# Mutating a minibinder against a Bacteroidales virulence protein

The target is a virulence protein from Bacteroidales, or possibly one domain of it: MERAIITISENGRVNIPSDNVWMSEIELVELFGVIAPTLRAAIRAIYKNGVFCSATTQRCDLATPASWATYYNLEVVITLAFRLKTYEANLIRQKVLEGICQRKESEISILLSFGSIGRRIFPKGL

The starting binder: GYPPPAEYFTEEELEAMFEAAESARDKEEREAAVTRLIIVLLRYNKVPLTEERKERLERLVEELD

Predicted structure:
């Protein structure tokens, strides 16, 4: 079972892996500093508005032979960060905004070195 | 399964997403629109934002609180 999770270090440093993020309810409770009922209510709320399809944003996996857990993908976890009001959620929001707003000269340097980088095609229907 | 290979987001579609978030009528609609915009910008459209769009995004996020 290969998956990554978002972490916040003791000094408040947020790590958001670029790929393969899947997080369980228990991990999200710990990440966001909330209790389980609060997290479950937030999850219900974000699926209520129809933005997410559960088939593409959740997976179920057996954590042990006797049980299974639901795992939520990166898009759901980031959405929770923008909904929850905790200190931890704010740290994650700031890291996300930093990543979006500080896209860099190094990408421009690569482009200039090789002439052009083709536009990435994005899936519609997210 | 996944949908078939999707068309990319054009500049017009991206602008429409900003405008939808800015014109949202209630807090829940705004949260959904801002979140969709964030996900697209983070995962799917990685071109640097103009300063105008950076300012709009920061304001949209601040207003969620």
């Amino acid at each position: 079972m290969e998956r990554a999770i978002i972490t916040i270090s003791e000094n408040g440093r947020v790590n958001i892996p670029s790929d393969n993020v899947w997080m369980s309810e228990i991990e999200l409770v710990e990440l966001f500093g909330v209790i389980a009922p609060t997290l479950r209510a937030a999850i219900r709320a974000i699926y209520k508005n129809g933005v997410f399809c559960s088939a593409t944003t959740q997976r179920c996996d057996l954590a042990t032979p006797a049980s299974w857990a639901t795992y939520y993908n990166l898009e759901v976890v980031i959405t929770l960060a923008f909904r929850l009001k905790t200190y931890e959620a704010n740290l994650i929001r700031q890291k996300v905004l930093e990543g979006i707003c500080q896209r860099k000269e190094s990408e421009i340097s690569i482009l200039l070195s090789f002439g052009s980088i083709g536009r990435r095609i994005f899936p519609k229907g997210l | 399964g996944y949908p078939p290979p999707a068309e990319y987001f054009t500049e017009e579609e991206l602008e429409a997403m900003f405008e939808a978030a800015e014109s949202a009528r209630d807090k829940e609609e705004r949260e959904a629109a801002v979140t969709r915009l964030i996900i697209v910008l983070l995962r799917y459209n990685k071109v640097p934002l103009t300063e105008e769009r950076k300012e709009r995004l920061e304001r949209l996020v601040e207003e969620l609180d």

All structures and mutation effects here are computed predictions, not measurements.

## Step 1: leucine 42 to tyrosine

In the binder's second helix, Leu42 rests against the target's Val96 and Ile100 and makes a backbone hydrogen bond to its Arg103.

The mutant is predicted to bind better and becomes the template, the design that further mutations build on. Tyr42 keeps those contacts and adds the target's Ile16 and Ile78, so its larger ring probably fills this hydrophobic patch more completely.

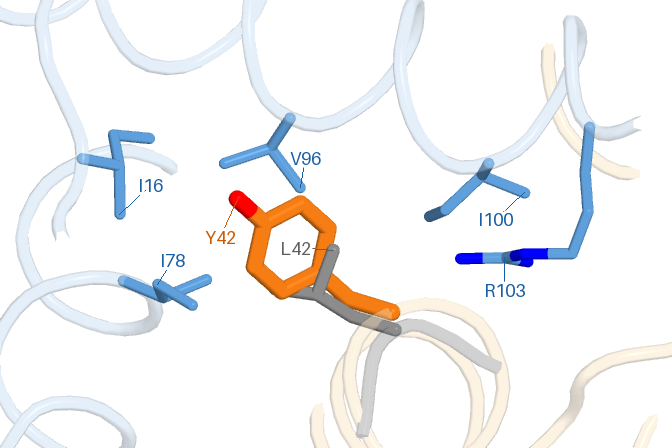
Leucine 42 (gray, old) to tyrosine (orange, new), with target Ile16, Ile78, Val96, Ile100 and Arg103 (blue). Here and below, any dashes link polar atoms that lie close in one sampled model; the text counts only contacts that most of the models share.

## Step 2: glutamate 28 to isoleucine, glutamate 31 to aspartate, arginine 43 to leucine

The binder's Glu28 grazes target Lys48 and Asn49, while its Glu31 and Arg43 form salt bridges with target Arg83 and Glu75, respectively.

Predicted binding hardly changes, and the template stays. Both bridges disappear, but Leu43 packs against target Leu74 and Ile78, which may compensate.

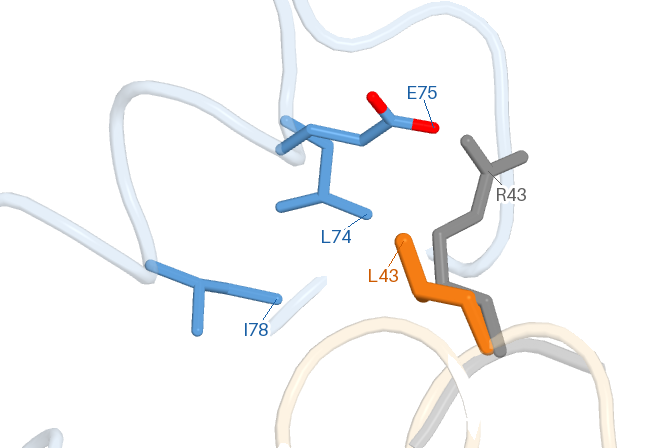
Arginine 43 to leucine, superimposed, with target Leu74, Glu75 and Ile78.

## Step 3: isoleucine 38 to lysine

Ile38, in the binder's second helix, lies against target Phe82.

This mutant is predicted to bind far worse and is dropped. It cannot be placed reliably on the target; burying a charge against a hydrophobic surface is a plausible cause.

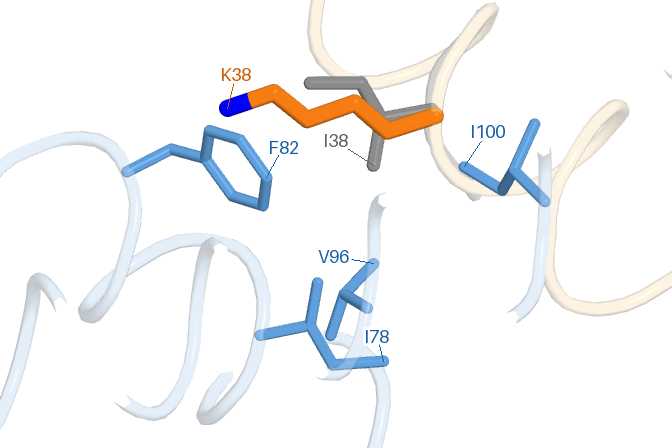
Isoleucine 38 to lysine, overlaid on the template's pose, near target Phe82 and Ile100.

## Step 4: valine 61 to alanine

From the binder's third helix, Val61 touches target Phe82 and Leu97.

With alanine, expected binding is similar, so the template stands. Ala61 keeps only Leu97, suggesting that the Phe82 contact is dispensable here.

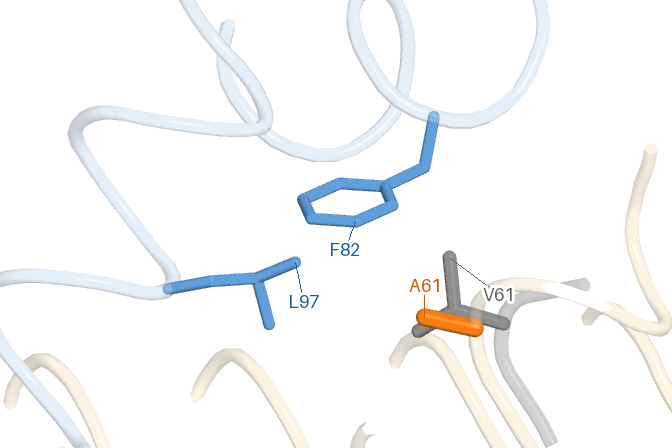
Valine 61 to alanine, with target Phe82 and Leu97.

## Step 5: isoleucine 38 to tryptophan, leucine 41 to isoleucine, lysine 46 to glutamate

The binder's Ile38 and Leu41 cover target Phe82 and Ile100, and its loop residue Lys46 brushes target Arg103.

The combination is predicted to bind far worse and is discarded. No reliable complex emerges. Tryptophan may be too bulky, but its effect is not isolated.

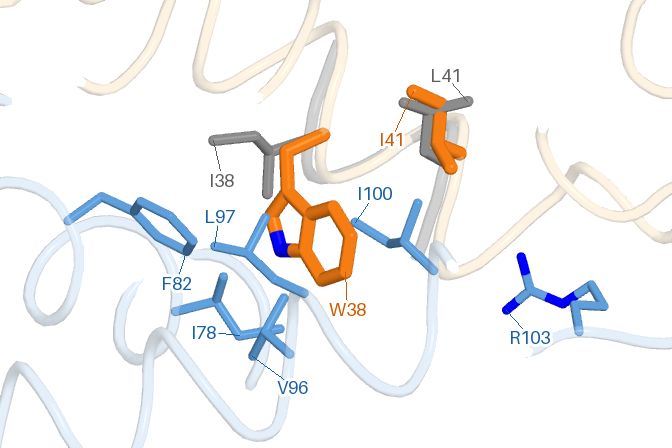
Isoleucine 38 to tryptophan and leucine 41 to isoleucine, overlaid on the template's pose, near target Phe82 and Ile100.

## Step 6: lysine 46 to arginine

The binder's Lys46 makes only glancing contact with target Arg103.

The swap leaves predicted binding about level and is not kept. Arg46 sits near the likewise positive Arg103, apparently at little cost.

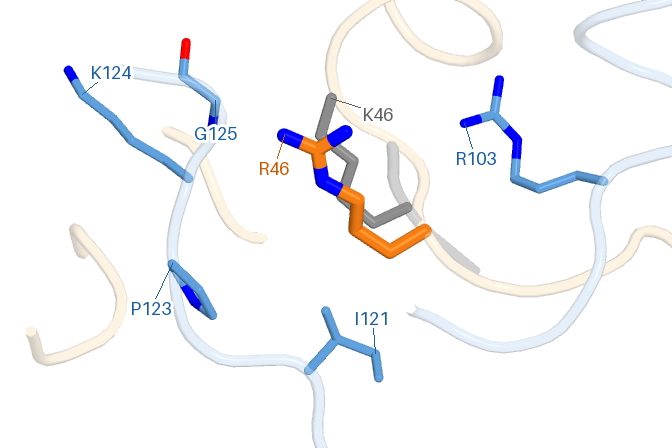
Lysine 46 to arginine, with target Arg103 and Pro123.

## Step 7: isoleucine 39 to valine

Ile39, on the binder's second helix, meets target Phe52 and Glu75.

The mutant is predicted to bind about as well, leaving the template unchanged. Val39 trades Phe52 for target Ile78, seemingly an even exchange.

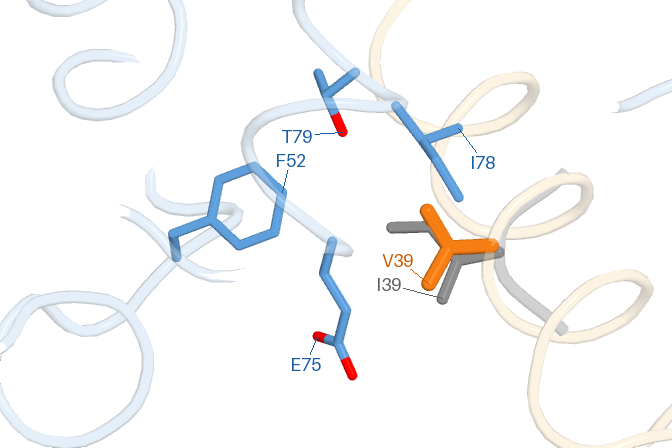
Isoleucine 39 to valine, with target Phe52, Glu75 and Ile78.

## Step 8: threonine 35 to serine, asparagine 45 to arginine, lysine 54 to isoleucine

The binder's Thr35 touches target Phe52 and Thr79. Its Asn45 makes a backbone hydrogen bond to target Arg103, and its Lys54 hydrogen-bonds to the backbone of target Cys101.

Modelled binding stays much the same, and the template holds. Both bonds go and Ser35 makes little contact, but Ile54 meets target Lys104 and binder Ile38 reaches target Ile100, perhaps offsetting the losses.

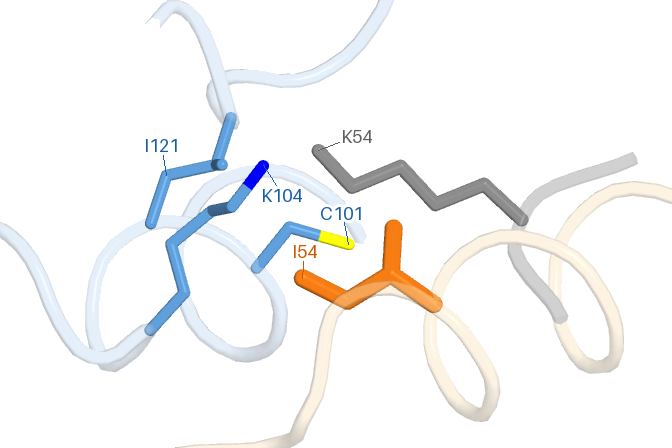
Lysine 54 to isoleucine, with target Cys101 and Lys104.

## Step 9: arginine 43 to methionine, tyrosine 44 to lysine, lysine 46 to tryptophan

The binder's Arg43 and Tyr44 engage target Glu75 through a salt bridge and a hydrogen bond, while Lys46 skims target Arg103.

No clear change in binding is predicted, so none is adopted. Lys44 takes over the bridge, which may explain the tolerance. Met43 adds target Ile78, and Trp46 leans on Arg103.

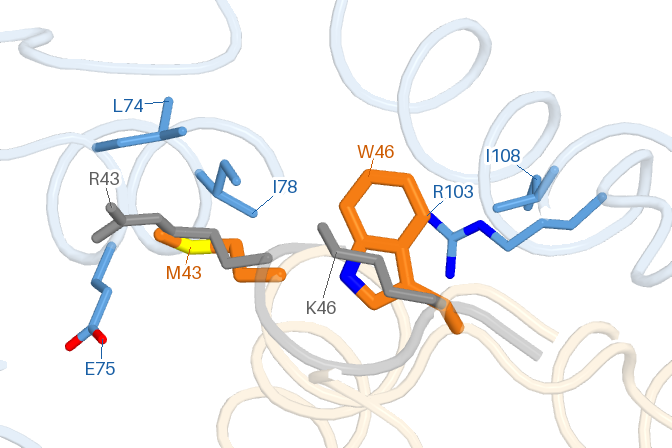
Arginine 43 to methionine and lysine 46 to tryptophan, with target Glu75, Ile78 and Arg103.

## Step 10: isoleucine 39 to asparagine, tyrosine 42 to aspartate, tyrosine 44 to lysine

The binder's Ile39 and Tyr44 contact target Glu75, and its Tyr42 occupies the hydrophobic patch.

Predicted to bind worse, this mutant is set aside. Asn39 gains hydrogen bonds, but Lys44 has no stable partner and Asp42 loses target Ile16, Ile78 and Arg103. A short, charged residue in that patch is a likely contributor.

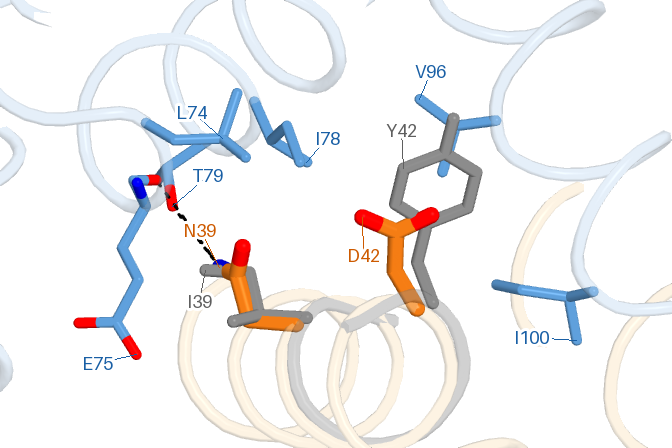
Tyrosine 42 to aspartate and isoleucine 39 to asparagine, superimposed, with target Glu75, Thr79, Val96 and Ile100.

## Step 11: isoleucine 39 to lysine, leucine 64 to isoleucine, aspartate 65 to arginine

The binder's Ile39 sits against target Phe52 and Glu75, Leu64 grazes target Phe82, and terminal Asp65 forms a salt bridge with target Lys85.

Far worse binding is predicted, and the template stays. Lys39 keeps only Glu75, Ile64 loses contact, and Arg65 approaches target Arg93. Lost packing and charge repulsion may both matter.

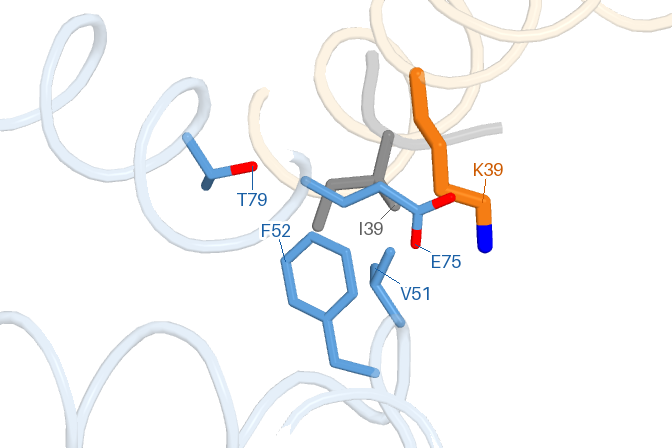
Isoleucine 39 to lysine, with target Phe52 and Glu75.

## Step 12: isoleucine 39 to valine, valine 47 to arginine, glutamate 58 to leucine

The binder's Ile39 contacts target Phe52 and Glu75, its loop residue Val47 brushes target Arg103, and Glu58, in its third helix, has no consistent partner.

This design is predicted to bind better and becomes the template. Val39 meets target Glu75 and Ile78, while Arg47 and Leu58 only graze target Arg103 and Leu97. Val39 alone was neutral, so the gain presumably needs one or both of the others, though their contacts do not explain it.

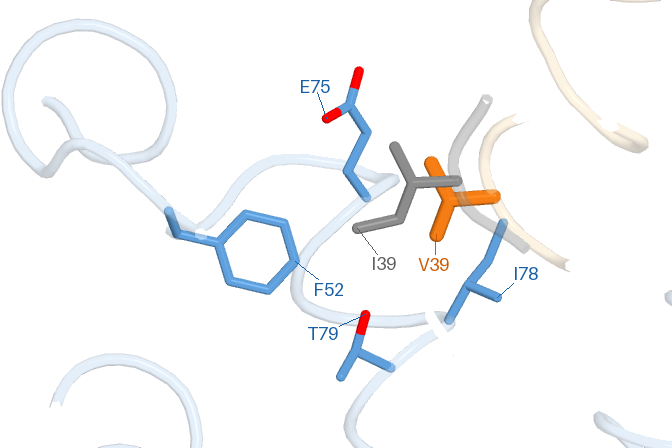
Isoleucine 39 to valine, with target Phe52, Glu75 and Ile78.

## Step 13: alanine 32 to asparagine

Ala32, in the binder's second helix, lightly touches target Asn49 and Val51.

The prediction is for similar binding, so alanine stays. Asn32 hydrogen-bonds to target Asn49 and Arg83, but packing lost elsewhere may cancel the benefit.

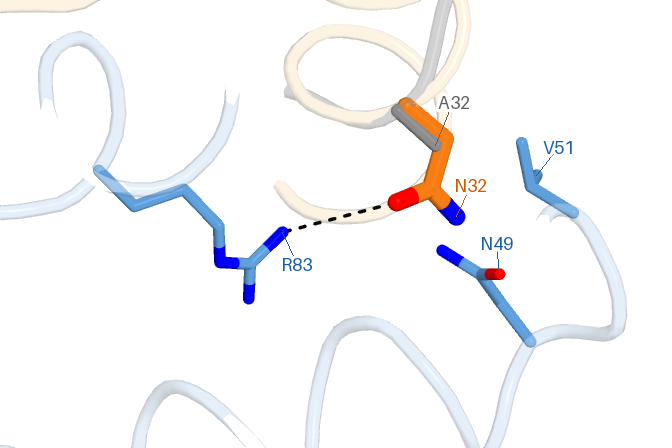
Alanine 32 to asparagine, with target Asn49, Val51 and Arg83.

## Step 14: lysine 46 to arginine

In this template, Lys46 skims target Arg103 and Lys104.

Computed binding is again about the same, and lysine remains. Arg46 reaches target Ile108, a contact that seems to add little.

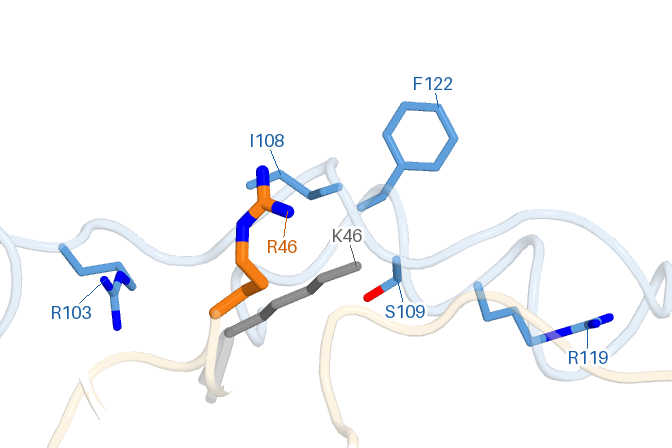
Lysine 46 to arginine, with target Arg103 and Ile108.

## Step 15: alanine 6 to phenylalanine, valine 61 to phenylalanine, aspartate 65 to alanine

The binder's Ala6 has no lasting target contact, Val61 touches target Phe82 and Leu97, and Asp65 pairs with target Lys85.

The mutant is predicted to bind far worse and is dropped. Phe61 adds target Arg93, while Phe6 and Ala65 lack partners. Crowding by Phe61 is plausible, since step 7 also lost the Lys85 bridge without penalty.

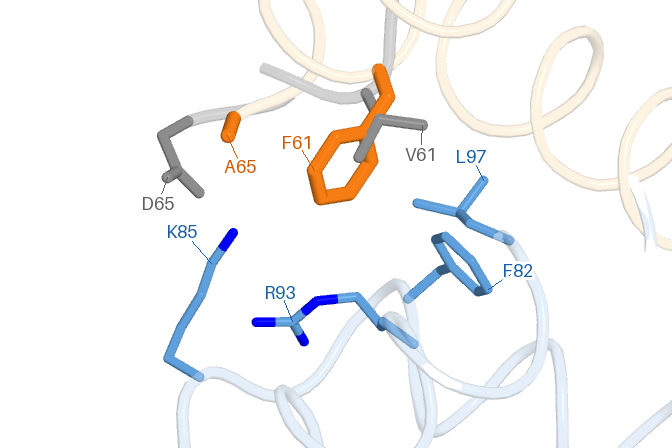
Valine 61 to phenylalanine and aspartate 65 to alanine, with target Phe82, Lys85, Arg93 and Leu97.

## Step 16: arginine 47 to tyrosine, proline 48 to aspartate, lysine 54 to tryptophan

The binder's Arg47 brushes target Arg103, Pro48 lies along target Arg103, Lys104 and Glu105, and Lys54 hydrogen-bonds to target Cys101.

Binding is predicted to be worse, so the template stands. Tyr47 and Asp48 lose contact, and Trp54 trades the hydrogen bond for packing against target Leu97 and Ile100. The loosened loop may be responsible.

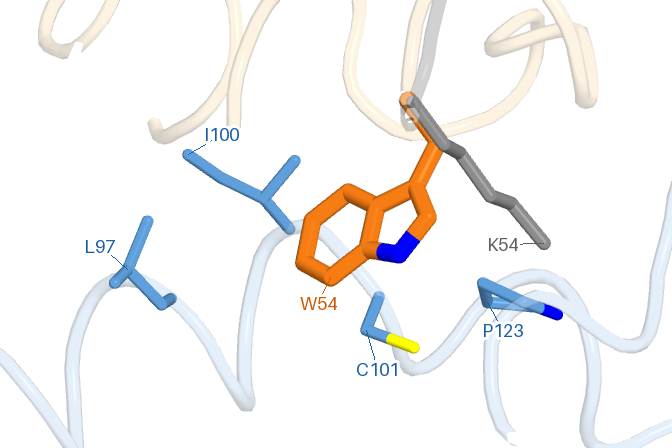
Lysine 54 to tryptophan, superimposed, with target Leu97, Ile100 and Cys101.

## Step 17: alanine 32 to asparagine, arginine 43 to isoleucine, valine 61 to alanine

The binder's Ala32 grazes target Asn49, Arg43 pairs with target Glu75, and Val61 meets target Phe82 and Leu97.

Predicted binding is comparable, and nothing is carried forward. Asn32 makes only light contacts and Ala61 loses Phe82. Ile43 covers target Leu74, Glu75 and Ile78, possibly making up for the lost salt bridge.

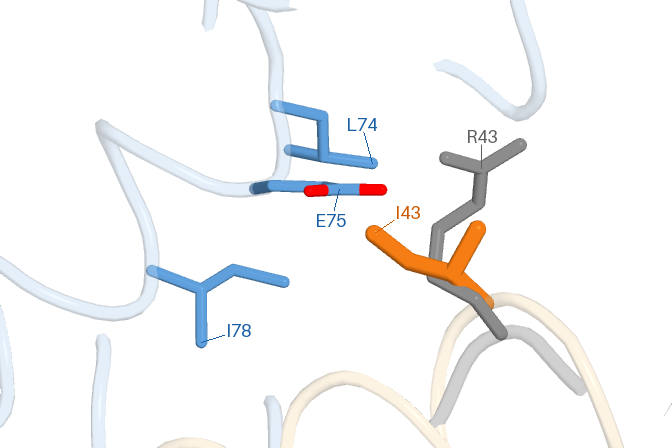
Arginine 43 to isoleucine, with target Leu74, Glu75 and Ile78.

## Step 18: alanine 32 to asparagine, threonine 35 to isoleucine, arginine 43 to isoleucine

The binder's Ala32 and Arg43 start as in step 17, and its Thr35 rests on target Thr79 and Phe82.

This mutant is expected to bind about equally well and is not adopted. Ile43 packs as before. Asn32 and Ile35 engage target Arg83 while binder Glu31 releases it, perhaps balancing out.

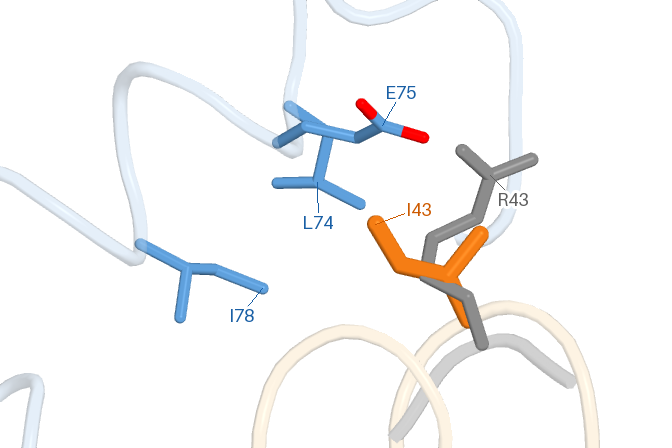
Arginine 43 to isoleucine, with target Leu74, Glu75 and Ile78.

## What this target wants from a binder

The best design comes from step 12. It carries Val39, Tyr42, Arg47 and Leu58 and is predicted to bind far better than the start, in a confidently modelled complex.

Its sequence: GYPPPAEYFTEEELEAMFEAAESARDKEEREAAVTRLIVVLYRYNKRPLTEERKERLLRLVEELD

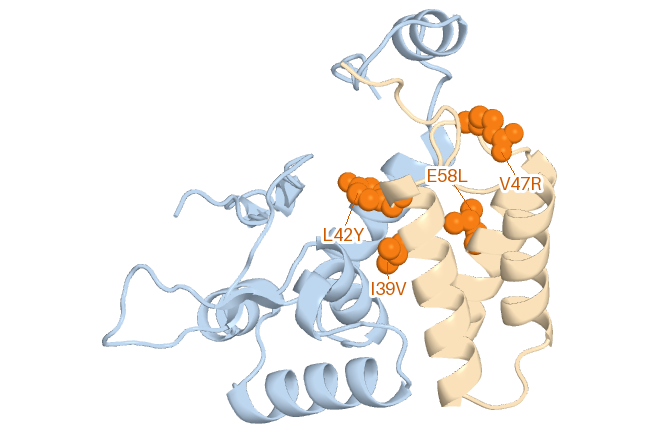
The final complex, with the target pale blue, the binder pale orange and mutated side chains as orange spheres.

The predictions favor a hydrophobic face on the binder's second helix. Tyr42, the only mutation to help on its own, spans target Ile16, Ile78, Val96 and Ile100. Beside it, isoleucine suits position 38 against target Phe82, and valine or isoleucine suits position 39. On the third helix, position 61 accepts a small nonpolar residue against target Leu97.

Around this core, the best design retains Pro48 along the target's Arg103 loop, Lys54 at target Cys101, and acidic residues facing target Arg83 and Lys85. Binder positions 32, 35, 43 and 46 tolerate substitutions, with no predicted gain.

The clearest thing to avoid is lysine at binder position 38. Less certainly, because they appear only in combinations, the predictions disfavor charges at 39, 42 and 48, large aromatics at 38, 54 and 61, and arginine at 65.